The binder, an antibody Fv, covered a mostly helical surface of a spore coat protein from Bacillota, where lysines, glutamates and an arginine lay among aromatic and other nonpolar side chains. All structures and changes in binding described here were predicted, not measured.

Target sequence: MLTEQEIMNNALKEMLFHEESMAKKYAHLSQQIHDPKLKQMLKEMEQGARNHYNTLTQTMSKFSIV

Starting design: VH: QVQLQQSGPRLVRPSQTLSLTCAISGDSVSASRIYWSWIRQSPSRGLEWLGRTYYQDVWQNDYAVSVKSRITVNPDTSRNQFTLQLNSVTPEDTALYYCARLIPSPKEWYFDYWGQGTLVTVSS VL: QSALTQPASVSGSPGQSITISCTGTSSDVGSLLFVSWYQQHPDKAPKVLLYDVNKRPSGVSSRFSGSKSGNTASLTISGLQAEDQADYHCSSLANMDSDVFGGGTKLTVL

This is the structural model for those sequences.
Amino acid sequence: MLTEQEIMNNALKEMLFHEESMAKKYAHLSQQIHDPKLKQMLKEMEQGARNHYNTLTQTMSKFSIV
Amino acid sequence: QVQLQQSGPRLVRPSQTLSLTCAISGDSVSASRIYWSWIRQSPSRGLEWLGRTYYQDVWQNDYAVSVKSRITVNPDTSRNQFTLQLNSVTPEDTALYYCARLIPSPKEWYFDYWGQGTLVTVSS
Amino acid sequence: QSALTQPASVSGSPGQSITISCTGTSSDVGSLLFVSWYQQHPDKAPKVLLYDVNKRPSGVSSRFSGSKSGNTASLTISGLQAEDQADYHCSSLANMDSDVFGGGTKLTVL
């Protein structure tokens, strides 16, 4: 049976990997798109995902996620 | 059973390019979301992660800031291998070089298979 | 200067317990995510002992245990044996785009 701490550890780690995957996808798409407006939007979405990733890592450290 | 077999020259002159190859058996270099990594070791620096290549939708690379301007890691799908190129080497790049595999999973984030190591000396 | 700091050396006698620390020194590695530990005997490639702070792969002795508190991860070896004499390295996810290793610790068994 998983404890509440173990459930939270797993969930935050999974969310961290989701943000990484999305950041890489936005970066890849922005490289392929030639329209400057759409390209810039995808770069902003990448940065958003990178910011969420950093927030997650800080949260995990603050709450002693292992 | 995954094996990583390294090859490449052991002596490189300053300002030239260091090139090493890591041949893979028991896995595919193009397998989705597997990090194919280069790590080096010297007495003064210990183990130093240099960079990786991996396939996720397209080929991607990540490089350590300390070498980012000089490093290239490329897959070779036809030979099932990946390579390290490090440009403009100096004696400080003298090290034992390893390739290694990492599966980027929340359950298994560690370097599970390592090559045998290649000692590269950068010297005139 | 490594972003993960380990003591250069530690020593102990057979049967004792020893602890090797790994401390994050930057904001990227201070959270110590996915910490792993590697044992390296002379002329051999590193071999994983622990991953995800405290998990042991199959075949690794339960004498090896791990923990984390704040920005420091620890490897503890209980019941020290002569064959434990080796170099020990910690590793962590540095950020989305990189991994990092500690400087390494030489363990001497007296």
């Amino acid at each position: 049976m998983l404890t509440e701490q173990e459930i939270m550890n797993n969930a935050l780690k999974e969310m961290l990997f989701h943000e990484e995957s999305m950041a890489k996808k936005y970066a890849h798409l922005s490289q392929q798109i030639h329209d400057p407006k759409l390209k810039q939007m995808l770069k902003e979405m990448e940065q958003g995902a990178r910011n969420h990733y950093n927030t997650l890592t800080q949260t995990m450290s603050k709450f002693s996620i292992v | 059973q995954v094996q990583l077999q390294q090859s490449g020259p052991r002596l490189v002159r300053p300002s030239q390019t260091l090139s090493l190859t890591c041949a893979i058996s028991g896995d595919s270099v193009s397998a989705s979301r597997i990090y194919w990594s280069w790590i080096r070791q010297s007495p003064s620096r210990g183990l130093e992660w240099l960079g990786r290549t991996y396939y996720q939708d397209v080929w991607q690379n990540d490089y350590a800031v300390s070498v980012k301007s000089r490093i290239t890691v490329n897959p070779d799908t036809s030979r099932n291998q990946f390579t390290l190129q490090l440009n403009s080497v100096t004696p400080e790049d003298t090290a034992l070089y390893y390739c290694a595999r990492l599966i980027p999973s929340p359950k298994e984030w560690y370097f599970d298979y390592w090559g045998q190591g290649t000692l590269v000396t950068v010297s005139s | 200067q490594s972003a993960l700091t380990q003591p250069a050396s530690v020593s102990g006698s057979p049967g004792q317990s020893i602890t090797i620390s790994c401390t994050g020194t930057s904001s990227d590695v201070g959270s110590l995510l996915f910490v792993s530990w590697y044992q390296q005997h002379p002329d051999k490639a590193p071999k994983v002992l622990l991953y995800d702070v405290n998990k042991r792969p199959s075949g690794v002795s339960s004498r090896f245990s791990g923990s984390k508190s704040g920005n420091t991860a620890s490897l503890t070896i209980s019941g020290l044996q002569a064959e434990d004499q080796a170099d020990y390295h910690c590793s962590s996810l540095a950020n989305m785009d990189s991994d990092v290793f500690g400087g390494g610790t030489k363990l001497t068994v007296l």

Binder residues are marked HC (heavy chain) or LC (light chain) and numbered sequentially along each chain; unmarked residues belong to the target. At the start, the heavy chain met K13, E14, F17, E20, K24, K25 and H28. The light chain shared part of that stretch and extended over R50, Y53, T57, M60 and S61 to the loop residues I65 and V66. Each design was made from the running best, initially the starting design, and compared with it.

## Design 1

The predicted affinity of the HC P104→W + LC L33→W + LC M96→R variant sank far below the running best. HC P104 had only grazed F17, but LC L33 had rested on T57 and M60, and LC M96 had nestled among E20, A23, K24, R50 and Y53. No reliable pose emerged. The tryptophans may have crowded the interface, or K24 and R50 may have repelled the arginine.

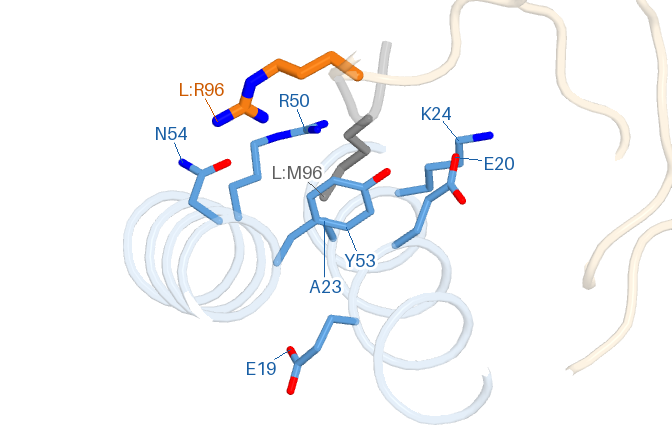
LC M96→R with the old side chain gray, the new one orange, and target residues including E20, K24, R50 and Y53 blue. Only one of the repeated predictions is pictured each time, with dashes for its possible hydrogen bonds; some don't hold up in repeat predictions, and the text doesn't count them.

## Design 2

In the HC P106→W + LC D52→I + LC D97→W variant, the binder's modelled hold on the target was weaker. HC P106 had lain against K13, E14 and F17, while LC D52 had formed a salt bridge with K13, and LC D97 with K24 and R50. The variant could not be placed with confidence, but neither aspartate's replacement could pair with a positive charge, a plausible cost.

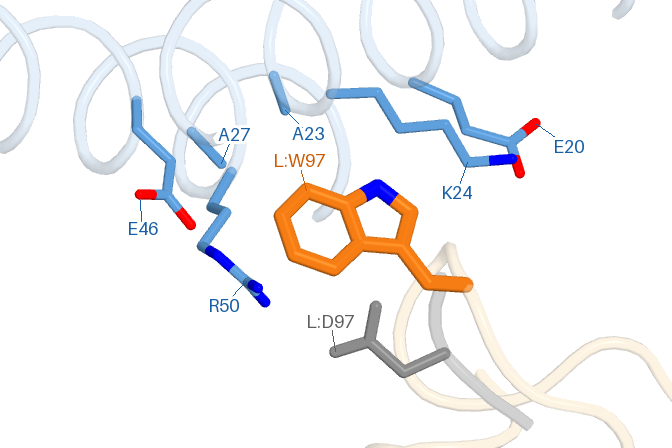
LC D97→W with target residues including K24, E46 and R50.

## Design 3

HC R33→K + HC S105→P + LC D97→M made predicted binding weaker. HC R33 had paired with E20, HC S105 had brushed F17, and LC D97 had bridged K24 and R50. The new pose was uncertain, so removal of the aspartate's charge and proline's restriction of the CDR-H3 backbone remained only possible explanations.

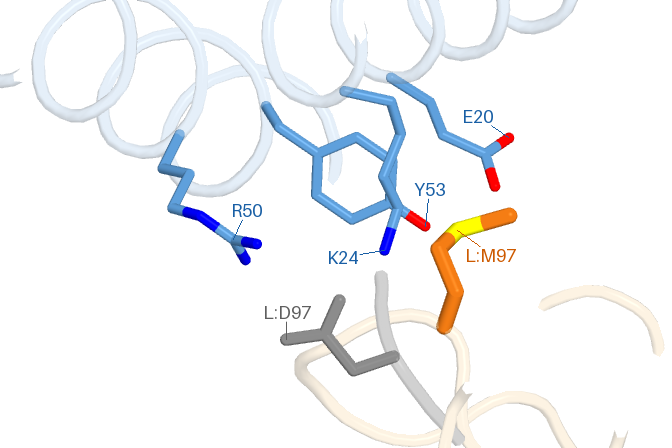
LC D97→M, with the variant laid onto the earlier design's pose, beside E20, K24, R50 and Y53.

## Design 4

The binding prediction for HC P104→H + LC F34→W was a large gain. In CDR-H3, histidine replaced proline's glancing contact with packing against F17 and a hydrogen bond to E20. Its flat ring carries a hydrogen-bond donor, which suits neighbouring aromatic and acidic partners. In CDR-L1, tryptophan kept the contact with K13 and also reached L16.

Elsewhere, HC Y54 gained a hydrogen bond to K24 and the LC L33 backbone gained one to K13, while HC R33 lost its salt bridge with E20 and LC K68 its bond to the I65 backbone. Neither substitution was tested alone, and both were carried forward in the new running best.

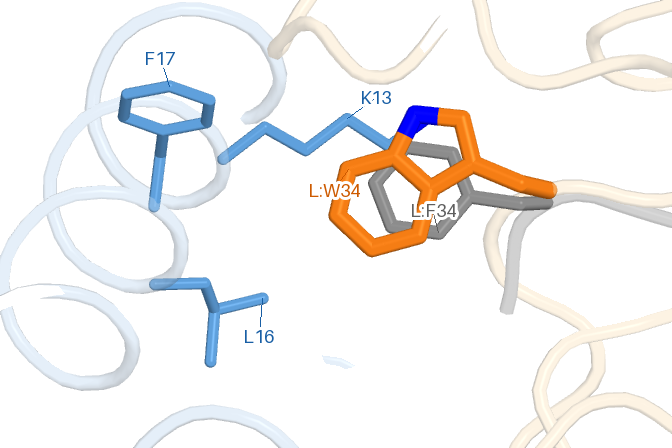
LC F34→W beside K13, L16 and F17.

## Design 5

The binder with HC R33→W + HC V58→T + HC H104→Q was expected to bind far less avidly than the running best. HC R33 had no lasting contact by then, whereas HC V58 had leaned on H28 and HC H104 had engaged F17 and E20. No dependable pose was obtained. Glutamine can donate a hydrogen bond but lacks a ring, and threonine is more polar than valine, so packing may have suffered at both sites.

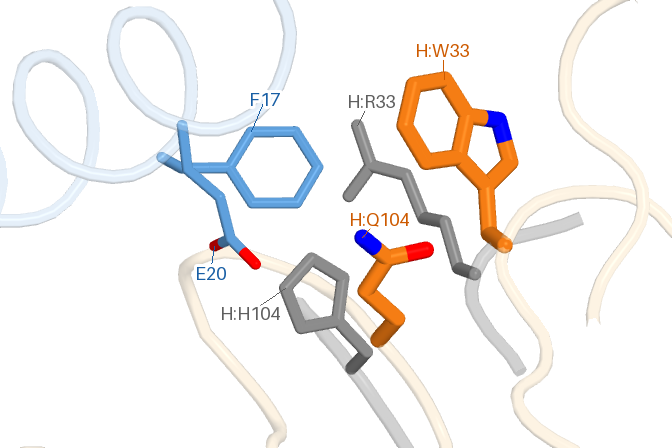
HC H104→Q and HC R33→W with F17 and E20.

## Design 6

The computed affinity of the HC V29→I + HC Q60→H + HC W109→Y variant stayed about level with the running best. HC position 29 remained out of contact. Histidine settled against K24, where glutamine had skimmed K24, K25 and H28, and tyrosine gave up tryptophan's faint contact with E20. HC H104 added packing against E20, but HC Y54 lost its bond to K24 and HC P106 its contact with K13. These changes may have cancelled out, and the substitutions were not kept.

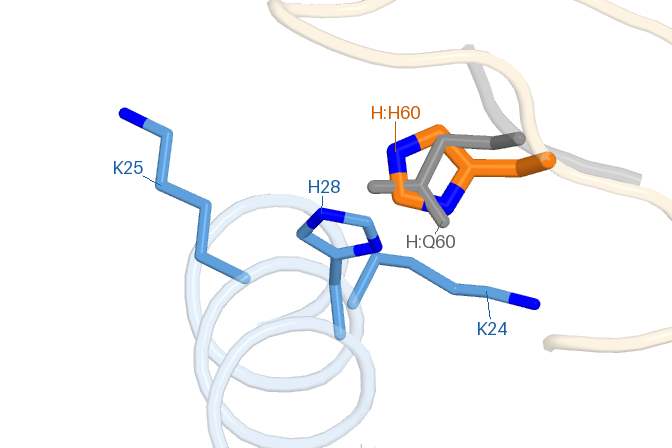
HC Q60→H beside K24, K25 and H28.

## Design 7

In the HC H104→F + HC S105→W variant, the predicted hold on the target was much weaker. Phenylalanine still lay against F17 but could not hydrogen-bond to E20, and tryptophan found no stable contact where serine had brushed F17. HC P106 and the LC L33 backbone both let go of K13. A salt bridge gained between HC R52 and E20 apparently did not compensate.

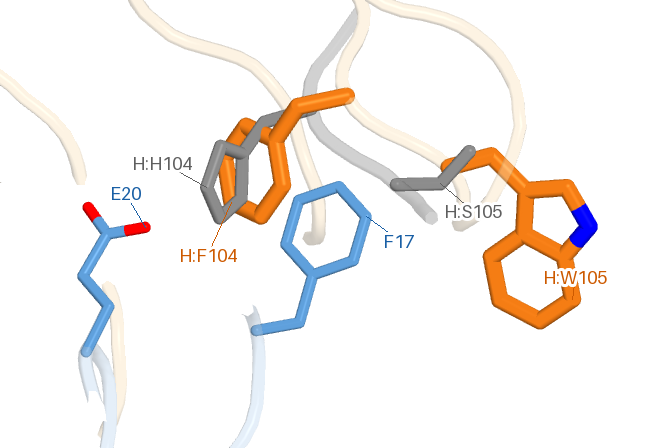
HC H104→F and HC S105→W with F17 and E20.

## Design 8

HC D57→E + LC D97→I made modelled binding much weaker. In CDR-H2, glutamate preserved the salt bridge with K25 but not the packing against it. In CDR-L3, isoleucine forfeited the bridges to K24 and R50 and merely grazed R50. LC M96 also withdrew from A23 and K24, and the HC Y35 hydrogen bond moved from E20 to K24. Lost charge pairing was a likely contributor.

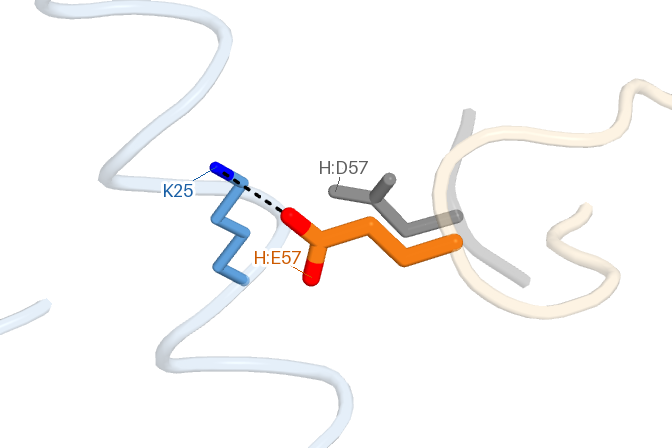
HC D57→E beside K25.

## Design 9

The binding prediction for LC D97→Y was a loss. Tyrosine lay against K24 and R50 and hydrogen-bonded to R50, in place of aspartate's salt bridges. K24 gained contacts with HC Y35, HC Y54 and the LC M96 backbone, although packing lapsed between LC M96 and K24 and between HC P106 and K13. Neutral contacts seemed unable to replace a negative charge at this basic patch.

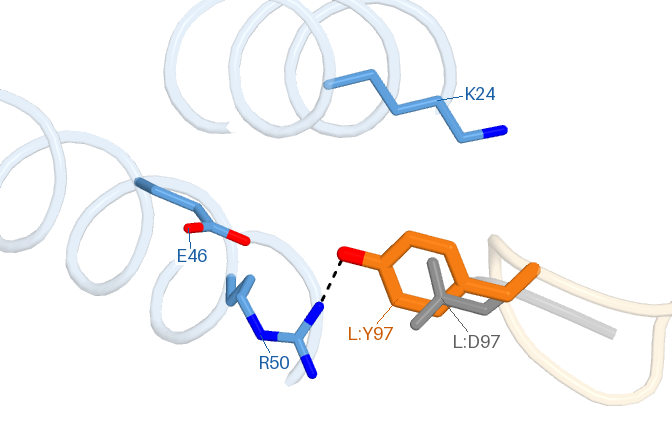
LC D97→Y beside K24, E46 and R50.

## Design 10

The binder with HC Q60→V was expected to bind more avidly than the running best. This CDR-H2 glutamine had only skimmed K24, K25 and H28, whereas valine sat against K24, with no changes elsewhere. Lysine carries its charge at the end of a hydrocarbon stem, which probably made a good partner for a compact nonpolar side chain. The design became the running best.

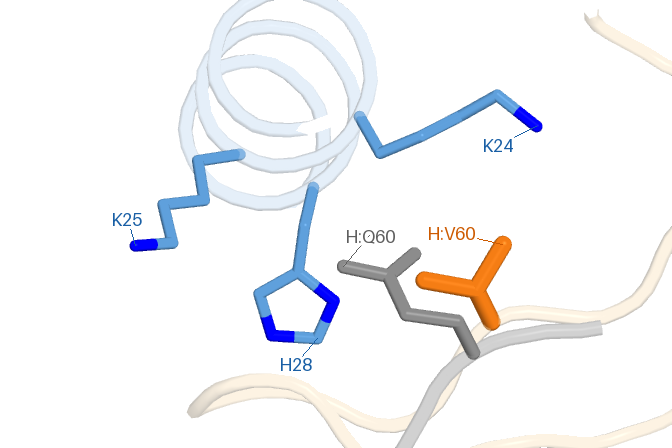
HC Q60→V beside K24, K25 and H28.

## Design 11

The predicted affinity of the LC D97→E variant fell far below the running best. Glutamate kept the salt bridge with R50 but lost the one with K24. Because the charge was unchanged, the result pointed to geometry: an extra methylene probably carried the carboxylate away from the spot where it could serve both partners.

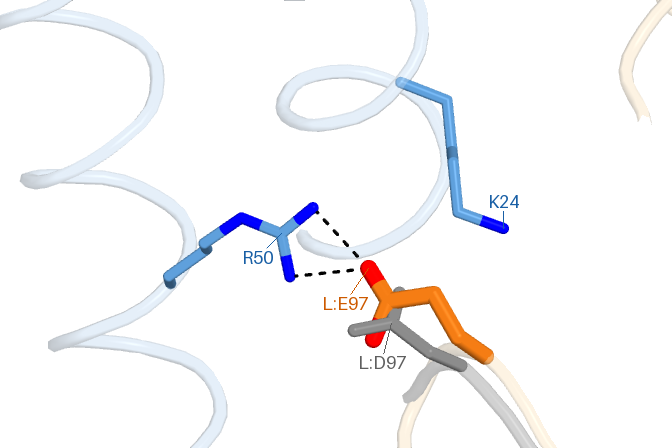
LC D97→E beside K24 and R50.

## Design 12

In the HC Y54→G + HC P106→K + LC M96→P variant, the computed hold on the target was weaker. Glycine removed a hydrogen bond to K24. Lysine stayed against E14 and F17 and formed a salt bridge with E14, but left K13. Proline retained E20 and Y53 and made a backbone hydrogen bond to K24, yet lost methionine's packing against A23, K24 and R50. HC Y35 also released E20, HC W109 moved against it, and LC L33 traded T57 for K13. The new contacts apparently did not repay those lost.

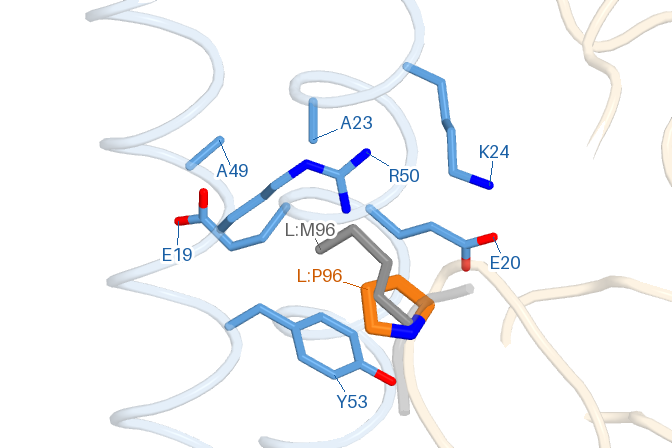
LC M96→P with target residues including E20, A23, K24, R50 and Y53.

## Design 13

HC R52→V made predicted binding much weaker. In the running best, this CDR-H2 arginine formed a salt bridge with E20 while lying near the like charge of K24. Valine made no lasting contact, HC V60 came away from K24, and the LC L33 backbone lost its bond to K13. Arginine's reach to E20 seemed to be worth more than any relief from repulsion.

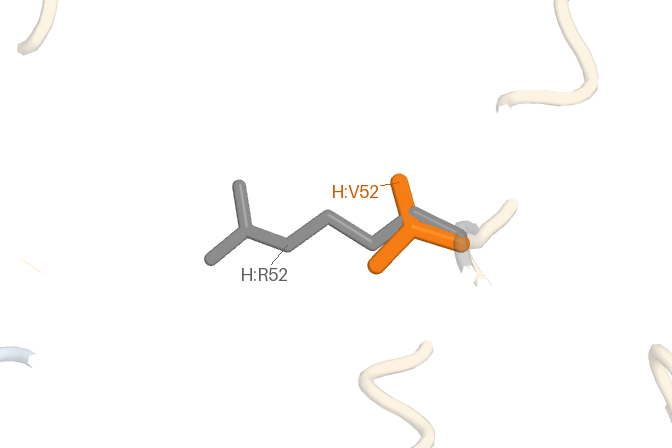
HC R52→V, with the old binder laid onto the new pose and no target residue close enough to be drawn.

## Design 14

The binding prediction for HC V58→I + LC D97→K was a large loss. Isoleucine met H28 as valine had. Lysine, however, replaced the bridges to K24 and R50 with a positive side chain pressed against R50. Packing also lapsed between HC D57 and K25 and between LC M96 and K24. The charge reversal was the likelier cause, though it was not tested alone.

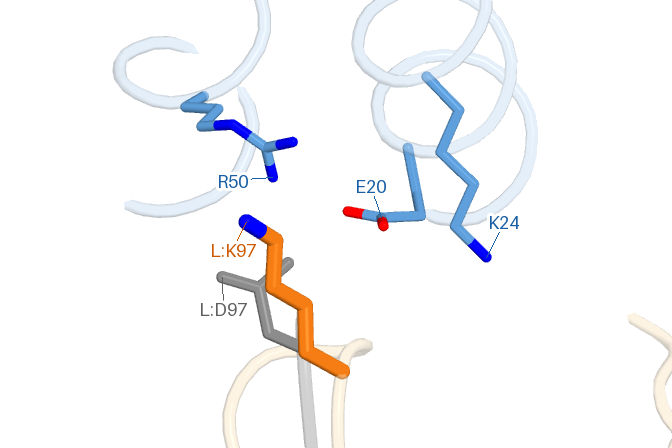
LC D97→K beside E20, K24 and R50.

## Design 15

The binder with HC W109→Y + LC G30→E + LC W34→F was expected to bind more avidly than the running best. In CDR-H3, tyrosine reached F17 where tryptophan had made no stable contact. The restored LC F34 kept K13 and L16 and also met F17, while LC E30 lost glycine's faint contact with T57. The LC L33 backbone bond to K13 and the LC K68 contact with V66 disappeared.

The smaller rings may have fitted together better around F17. The same tyrosine had made no lasting contact in design 6, which suggested that its role depended on its surroundings. All three substitutions were carried forward.

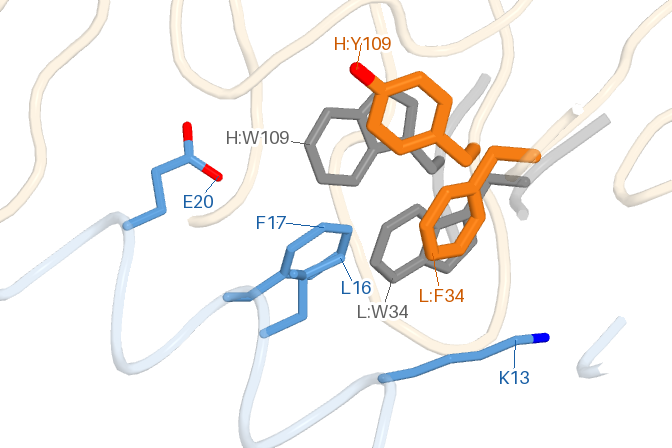
LC W34→F and HC W109→Y with K13, L16, F17 and E20.

## Design 16

The modelled affinity of the HC Y54→G + LC D97→N variant dropped below the running best. HC Y54 had by then only brushed E20 and K24, and glycine engaged neither. Asparagine, close to aspartate in shape but neutral, reduced the bridges with K24 and R50 to marginal contacts, and HC Y35 switched its hydrogen bond from E20 to K24. The missing charge again offered a plausible explanation.

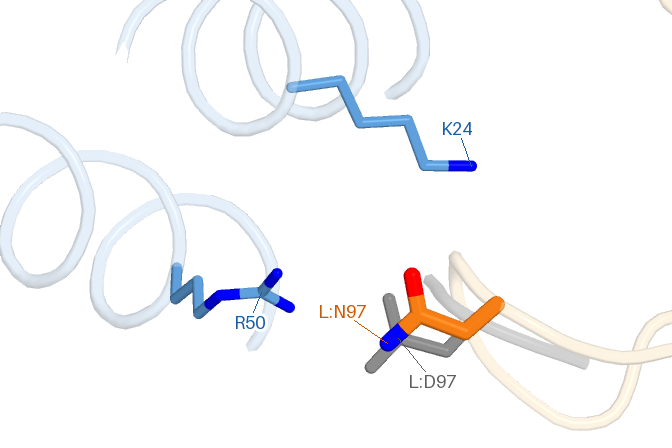
LC D97→N beside K24 and R50.

## Design 17

In the LC S31→V variant, the predicted hold on the target was essentially unchanged. This CDR-L1 serine had lightly touched T57 and S61, and valine rested against S61. Nonpolar contact with a small polar residue probably offered little, and the substitution was not kept.

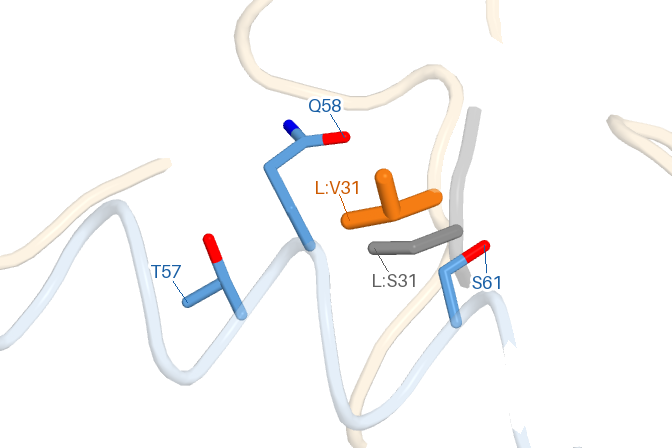
LC S31→V beside T57, Q58 and S61.

## Design 18

HC Y54→D + HC H104→L made computed binding much weaker. Aspartate lost tyrosine's light contacts with E20 and K24, and leucine kept the packing against F17 without the hydrogen bond to E20. HC Q56 gained contacts with S21, but HC P106 left K13 and HC D62 came near the like charge of E20. As in design 7, the result suggested that packing alone was insufficient at HC position 104, although neither design isolated that change.

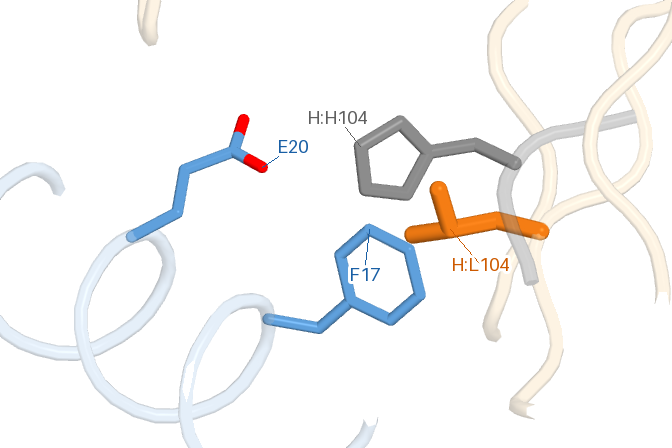
HC H104→L beside F17 and E20.

## The overall best

Design 15 ranked highest, with predicted binding far stronger than that of the starting design. It differed from the start by HC Q60→V + HC P104→H + HC W109→Y + LC G30→E, and its interface was modelled with confidence.

Final design: VH: QVQLQQSGPRLVRPSQTLSLTCAISGDSVSASRIYWSWIRQSPSRGLEWLGRTYYQDVWVNDYAVSVKSRITVNPDTSRNQFTLQLNSVTPEDTALYYCARLIHSPKEYYFDYWGQGTLVTVSS VL: QSALTQPASVSGSPGQSITISCTGTSSDVESLLFVSWYQQHPDKAPKVLLYDVNKRPSGVSSRFSGSKSGNTASLTISGLQAEDQADYHCSSLANMDSDVFGGGTKLTVL

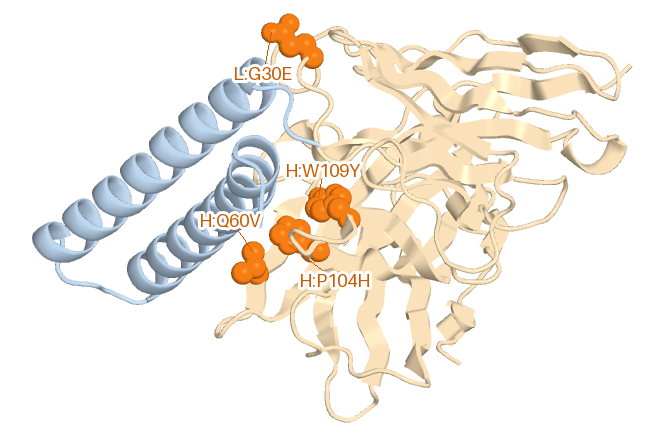
The whole final complex, with the target pale blue, the binder pale orange and the side chains that differ from the start shown as orange spheres.

The predictions favored precisely placed charges. The clearest cases were aspartate at LC 97, bridging K24 and R50, and arginine at HC 52, reaching E20. Around F17 they favored rings: histidine at HC 104, which also hydrogen-bonded to E20, together with HC P106, HC Y109 and LC F34, although these were only varied in combinations. Valine was preferred to glutamine at HC 60, against K24. The best design also retained nonpolar packing by LC M96, LC L33 and HC V58, a hydrogen bond from HC Y35 to E20, and salt bridges from LC D52, HC D62 and HC D57 to K13, K24 and K25, respectively.

The predictions disfavored every design that replaced LC D97, even with glutamate, and every design that gave up HC R52 or HC H104. Combinations placing tryptophan at HC 104, 105 or 106 also fared poorly. Overall, they favored a binder that met this target's charges with opposite charges of suitable reach and enclosed F17 with rings of moderate size.